Editing a minibinder against a TlpA family disulfide reductase

The target was a TlpA family protein disulfide reductase from Bacillaceae.

Target sequence: MFIIDVTILKDKGIMPISFGVEKYEKIENVDDLNMGLEVGELAPEIDLLDMEGNTQKLSELRGKKVLLNFWASWCGPCEIEMPHMEKLYQKYKDEGFAVFAVNMSQSERNDDDAEKFVKRHELTFPIPMDRDGVVSRDYDVVGYPTSYFIDSDGVIRHIVLGTLDEEYLENQILKLP

Starting minibinder: MSRRERLRERFRRIREENPDFYRVLRVAIRLRVEESGEDLESFHRERYRERLVEFFGFSEEFADFMVEEVFREVLEEQ

In silico complex, binder last:
Amino acid sequence: MFIIDVTILKDKGIMPISFGVEKYEKIENVDDLNMGLEVGELAPEIDLLDMEGNTQKLSELRGKKVLLNFWASWCGPCEIEMPHMEKLYQKYKDEGFAVFAVNMSQSERNDDDAEKFVKRHELTFPIPMDRDGVVSRDYDVVGYPTSYFIDSDGVIRHIVLGTLDEEYLENQILKLP
Amino acid sequence: MSRRERLRERFRRIREENPDFYRVLRVAIRLRVEESGEDLESFHRERYRERLVEFFGFSEEFADFMVEEVFREVLEEQ
């Protein structure tokens, strides 16, 4: 697994930061959970337009396991993981797996950079566009890529900062209830 | 070198060796300053400190230093 490489933090040593349990049991009393950004909380709503102008709401993915991913086109580690995400999306999309890949539009250098990126990598999962920076603020996004693994009830089960390798990603998909 | 000078040098190295980290942090703080203005200064800075500690494993002191430096830079450009 590759977490964001921050060699400039060598005094501290950078460990992969990974939240959640390796085996995920279903949570029964979901209605009693707090909404928030921690493992075990209900993920806050995201309501954005994608590149084609279609509405994309995180709440409409209830019933599916969700990879929520925050990325930008200039982000090298984001680019490294996108083929893995696309491959596994294609493999599991008909088995209740969704990718919700939010573009950090306020961080993009040029207006069409995200579109060029999506075309270059032939990405087929939805790309909601955070044009106004609301989602970036609501999720306190301070690093790319940041990934939230969300179960079928909308509960955050795992959070990863940094690049997802294919084996790790597939394992997390299979563990999510 | 004083403690503050060591923190400044460490942050300078981060900006040189991982400019993408600095870019992301600066965008996040800029968006908050643009939304909240003066009300941003105390409680939003604490939130970003907490995220830097939690996600990157920085010390609270260094996280505070970085947030304050970027906050100052963003305000000076307003």

Every structure and binding effect described here was computed rather than measured, so however plausible, each remains a prediction.

The first step combined two edits to the binder, L31Y and F56E. All told, the variant was predicted to bind more weakly than the starting design, which remained the template, the design on which the next edit was made. Leu31, on the binder's second helix, had rested against the target's Gln106, Gly133 and Arg137, while Phe56, on the third helix, had covered the target's Val142 and Leu161. The variant could not be placed reliably, so its contacts were unknown. Tyrosine may have been too bulky, and glutamate would pay a price for shedding water beside hydrophobic side chains, but neither edit could be blamed alone.

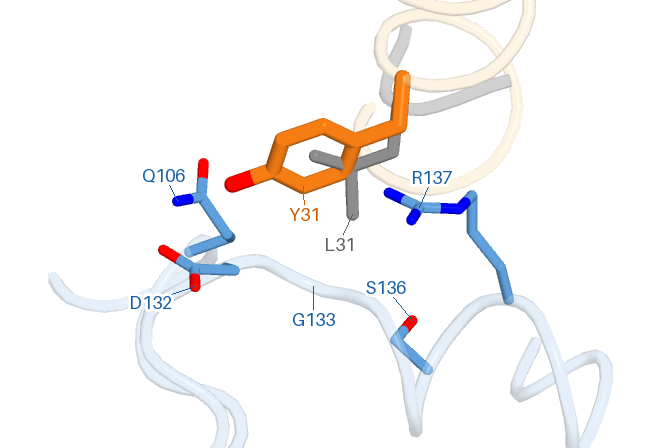
L31Y near the target's Gln106, Gly133 and Arg137, with the variant laid onto the earlier design's pose, the old side chain gray, the new one orange and target residues blue. These views use one predicted model apiece and draw its polar contacts as dashes; the description keeps to bonds found in a majority of the models.

Next came S59E, in a binder loop. It seemed from the prediction that this variant bound more strongly than the template. Neither serine nor glutamate kept a steady contact with the target, although the binder settled into a different pose. The added negative charge may have influenced that placement, but no direct interaction accounted for the gain. The S59E variant became the template.

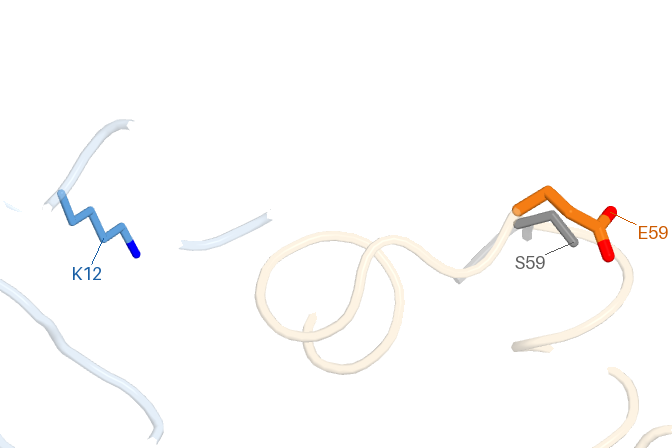
S59E, shown with the target's Lys12.

The third step was L31V. Against the template, its predicted binding was weaker. Valine still met the target's Gly133 and Arg137 but no longer reached Gln106, and the pose moved. The binder's Phe55 picked up the target's Gly143, while its Arg23, Val24 and Arg51 lost touch with the target's Trp74, Gly143 and Leu37, respectively. Valine is a carbon shorter than leucine and branches closer to the backbone, so it probably filled this spot less well. Leucine stayed.

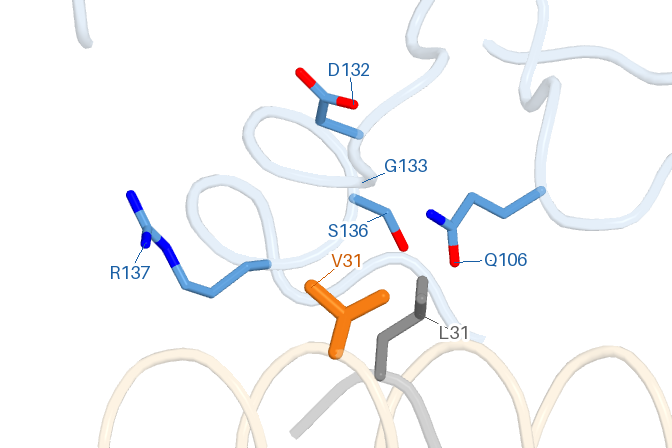
L31V beside the target's Gln106, Gly133 and Arg137.

V27T followed, one turn back along the same helix. Overall, the variant was expected to bind no differently from the template. Valine had leaned on the target's Ser107, and threonine touched both Ser107 and Gln106. The two side chains have nearly the same shape, and a hydroxyl in place of a methyl was apparently tolerable beside these polar neighbors. The edit was not kept.

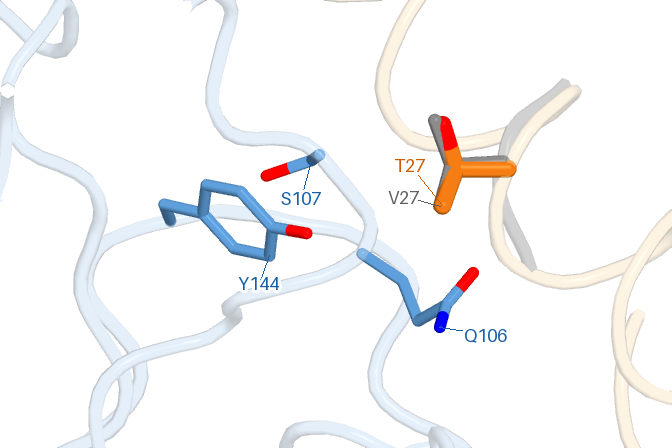
V27T with the target's Gln106, Ser107 and Tyr144.

The fifth step made E54Q on the third helix. In the model, this variant appeared to bind more strongly than the template. The binder's Glu54 had sat close to the target's Glu38, putting two negative charges together. Glutamine, similar in size but neutral, only grazed Glu38, and elsewhere the binder's Arg47 came to rest against the target's Asp140. Relief of charge repulsion was the likeliest explanation, and the edit was carried forward.

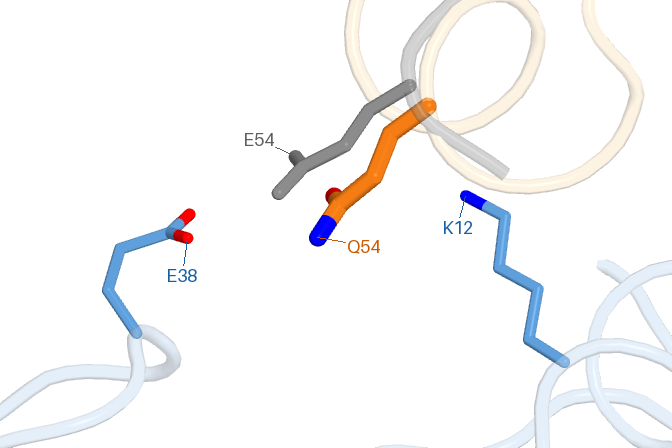
E54Q with the target's Lys12 and Glu38.

Then came V74I, on the binder's fourth helix. Compared with the template, its computed binding was about equivalent. Neither valine nor isoleucine made lasting contact with the target, so the extra carbon had no evident way to help at the interface. The template kept its valine.

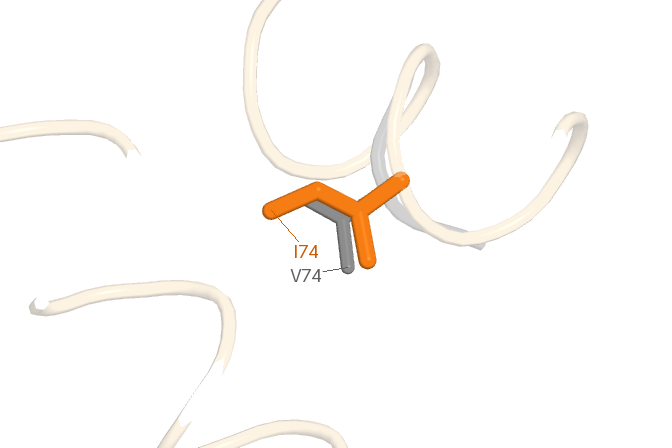
V74I, with the old binder laid onto the new pose and no target residue close enough to draw.

The seventh step paired E50R with F56Y, both on the third helix. Taken together, the edits were predicted to strengthen binding. Position 50 had no steady partner on the target as either glutamate or arginine. At position 56, tyrosine preserved phenylalanine's contact with the target's Leu161 and added a hydrogen bond to the backbone of the target's Val142. A ring tipped with a hydroxyl plausibly suited this spot, covering the hydrophobic surface while reaching a polar backbone group. Still, the charge reversal at position 50 could also have mattered, and the two were never separated. Both entered the template.

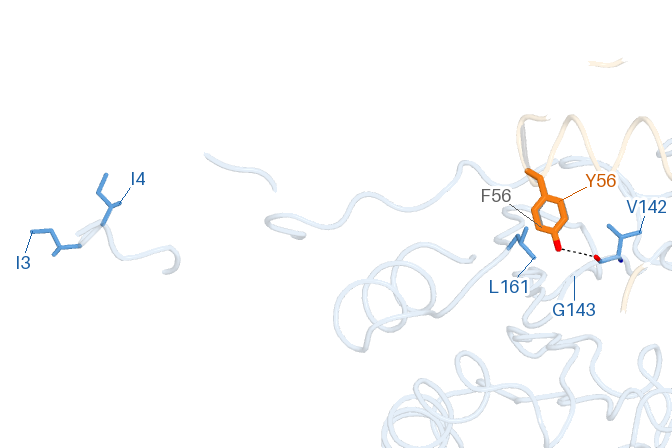
F56Y with nearby target residues, including Val142, Gly143 and Leu161.

F43I, earlier in the third helix, was the next edit. It seemed that the variant bound more strongly than the template in the model. Position 43 had no persistent contact with the target before or after, but the binder's Arg51 gained a hydrogen bond to the backbone of the target's Asp140. Isoleucine may have subtly changed how the helix sat, though that link was only an inference. The edit was kept.

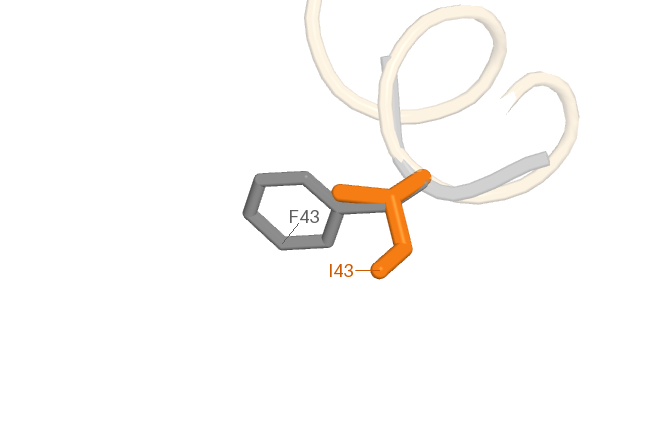
F43I, with no target residue near enough to be shown.

The ninth step was R45L, on the same helix. Set against the template, predicted binding was much the same. Neither side chain engaged the target steadily. The binder's Arg51 lost its new hydrogen bond to the backbone of the target's Asp140, which suggested that this bond was not decisive by itself. Arg45 stayed.

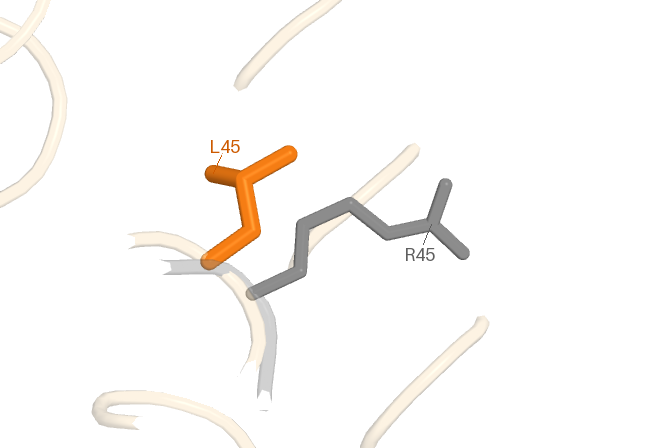
R45L, with no target residue within drawing distance.

V70T came next, on the fourth helix. On balance, the variant was expected to bind more weakly than the template. Neither residue held a contact with the target, yet the binder's Arg51 lost its hydrogen bonds to the backbone of the target's Tyr139 and Asp140 and stopped pressing against Asp140. A polar threonine may have unsettled the packing of the binder's own helices, indirectly loosening that arginine. The edit was dropped.

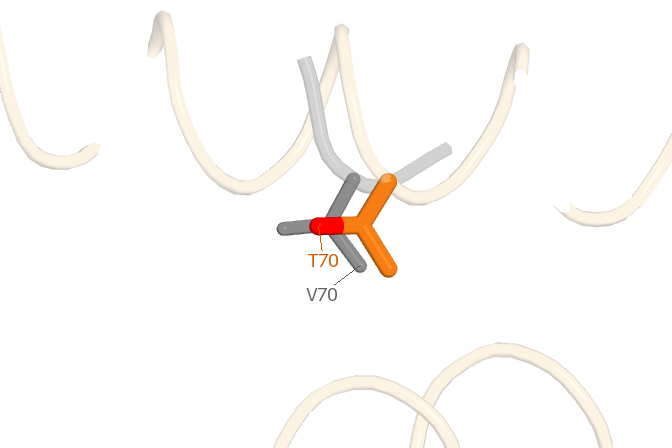
V70T, with no target residue close enough to appear.

The eleventh step returned to the second helix with L31D. The variant appeared, by prediction, to bind less strongly than the template. Aspartate formed a hydrogen bond with the target's Gln106 and a salt bridge with its Arg137, but gave up leucine's contact with the target's Gly133. The pose shifted, and the binder's Gln54 gained a hydrogen bond to the target's Glu38. Polar groups must give up water to pair with each other, so new bonds need not bring a net gain. Along with the earlier substitutions here, this suggested that leucine's size and hydrophobic shape fitted the site particularly well. Leu31 remained.

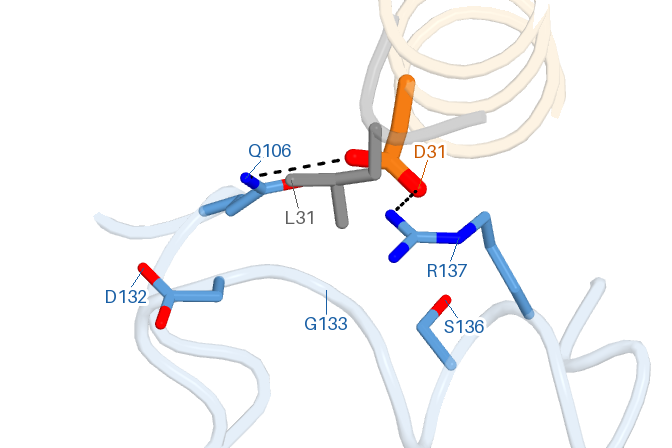
L31D beside the target's Gln106, Gly133 and Arg137.

D20F followed, near the start of the second helix. Relative to the template, computed binding was far weaker. Both aspartate and phenylalanine lay against the target's Trp74, so the ring found no new partner, while the binder's Arg51 lost its packing and backbone hydrogen bond with the target's Asp140. Aspartate often stabilizes the beginning of a helix, and that role may have been lost, but the contacts did not explain so large a drop. The template was unchanged.

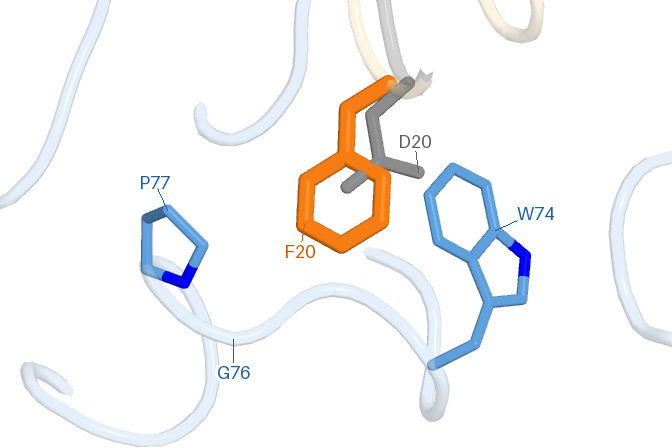
D20F with the target's Trp74, Gly76 and Pro77.

The thirteenth step made L25F on the same helix. All told, this variant was predicted to bind far more weakly than the template. Both side chains only brushed the target's Val142, but the pose changed. The binder's Asp20 gained a salt bridge to the target's Arg109, its Arg30 a hydrogen bond to the target's Gln106, and its Phe55 a contact with the target's Gly143. Meanwhile the binder's Val24 left Gly143, and its Arg51 lost its hydrogen bonds to the backbone of the target's Tyr139 and Asp140. The larger ring probably disturbed how the binder's helices fitted together, and it was not retained.

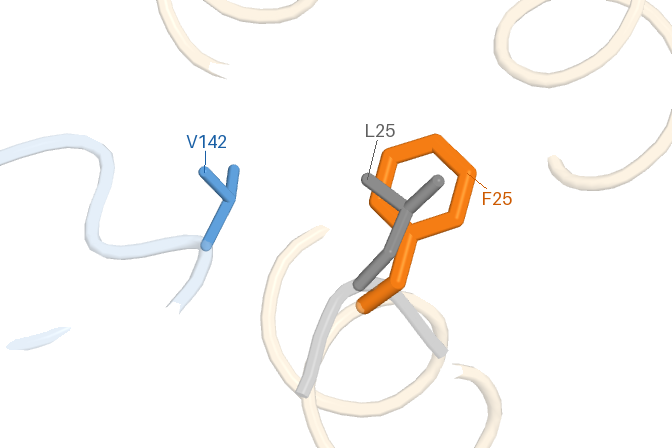
L25F next to the target's Val142.

Then came Y48W, on the third helix. The modelled variant seemed to bind much less strongly than the template. Like tyrosine, tryptophan lay against the target's Asp140 and Val142, and it added a hydrogen bond to Asp140. The binder's His44 also bonded to Asp140, while its Arg47 reached the target's Leu37 and its Asp20 paired with the target's Arg109. On the second helix, however, Arg23, Val24 and Val27 lost their respective contacts with the target's Trp74, Gly143 and Ser107. The bigger ring may have improved its own surroundings at the cost of the neighboring helix's fit. Tyrosine stayed.

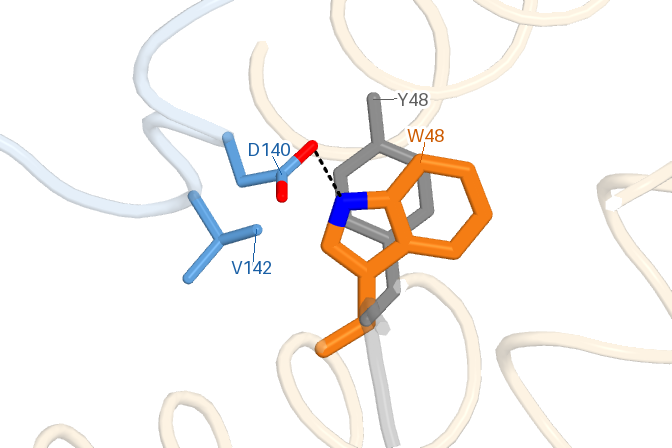
Y48W with the target's Asp140 and Val142.

The fifteenth step was N18D, in the loop before the second helix. Against the template, predicted binding was stronger. Neither residue had a steady target contact, but the binder's Arg30 gained a hydrogen bond to the target's Gln106. Aspartate might have steadied the start of the helix, although the contacts left the cause uncertain. The edit was kept.

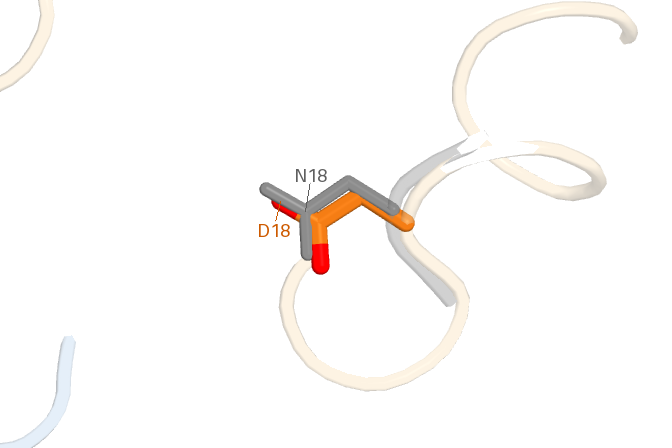
N18D, with no target residue close enough to draw.

That variant was the best overall, carrying N18D, F43I, E50R, E54Q, F56Y and S59E. It was predicted to bind far more strongly than the starting design, with a confidently modelled interface.

Final minibinder: MSRRERLRERFRRIREEDPDFYRVLRVAIRLRVEESGEDLESIHRERYRRRLVQFYGFEEEFADFMVEEVFREVLEEQ

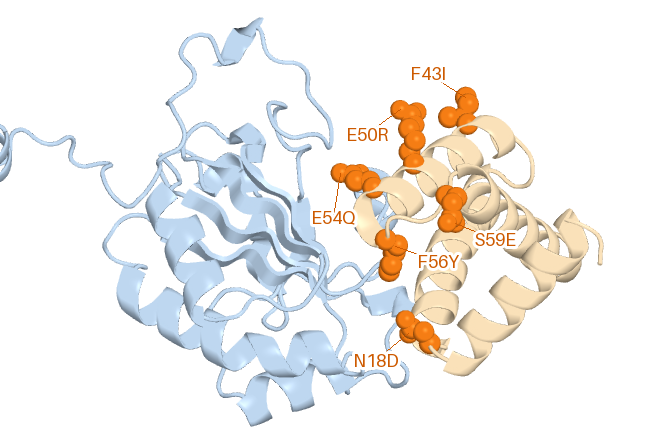
The whole final complex, with the target pale blue, the binder pale orange and side chains that differ from the start shown as orange spheres.

The predictions favored an interface carried by the binder's second and third helices. On the second, Asp20, Arg23 and Val24 met the target's Trp74, with Val24 also covering target residues Val142 to Tyr144. Binder position 27 accepted a small branched side chain, position 31 preferred leucine, and Arg30 bonded to the target's Gln106. The binder's Glu35 paired with the target's Arg137, and its Arg32 and Arg47 with the target's Asp140.

On the third helix, the favored design used Arg51 to bond to the target's Tyr148 and the backbone of its Tyr139 and Asp140. The binder's Tyr48, Leu52, Phe55 and Tyr56 supplied hydrophobic and aromatic cover for the target's Val142, Ile159 and Leu161, while neutral Gln54 avoided a like charge beside the target's Glu38. The predictions argued against larger rings at binder positions 20, 25 and 48, a shorter or charged residue at 31, and a polar one at 70. They also favored keeping both helices seated over collecting extra hydrogen bonds and salt bridges.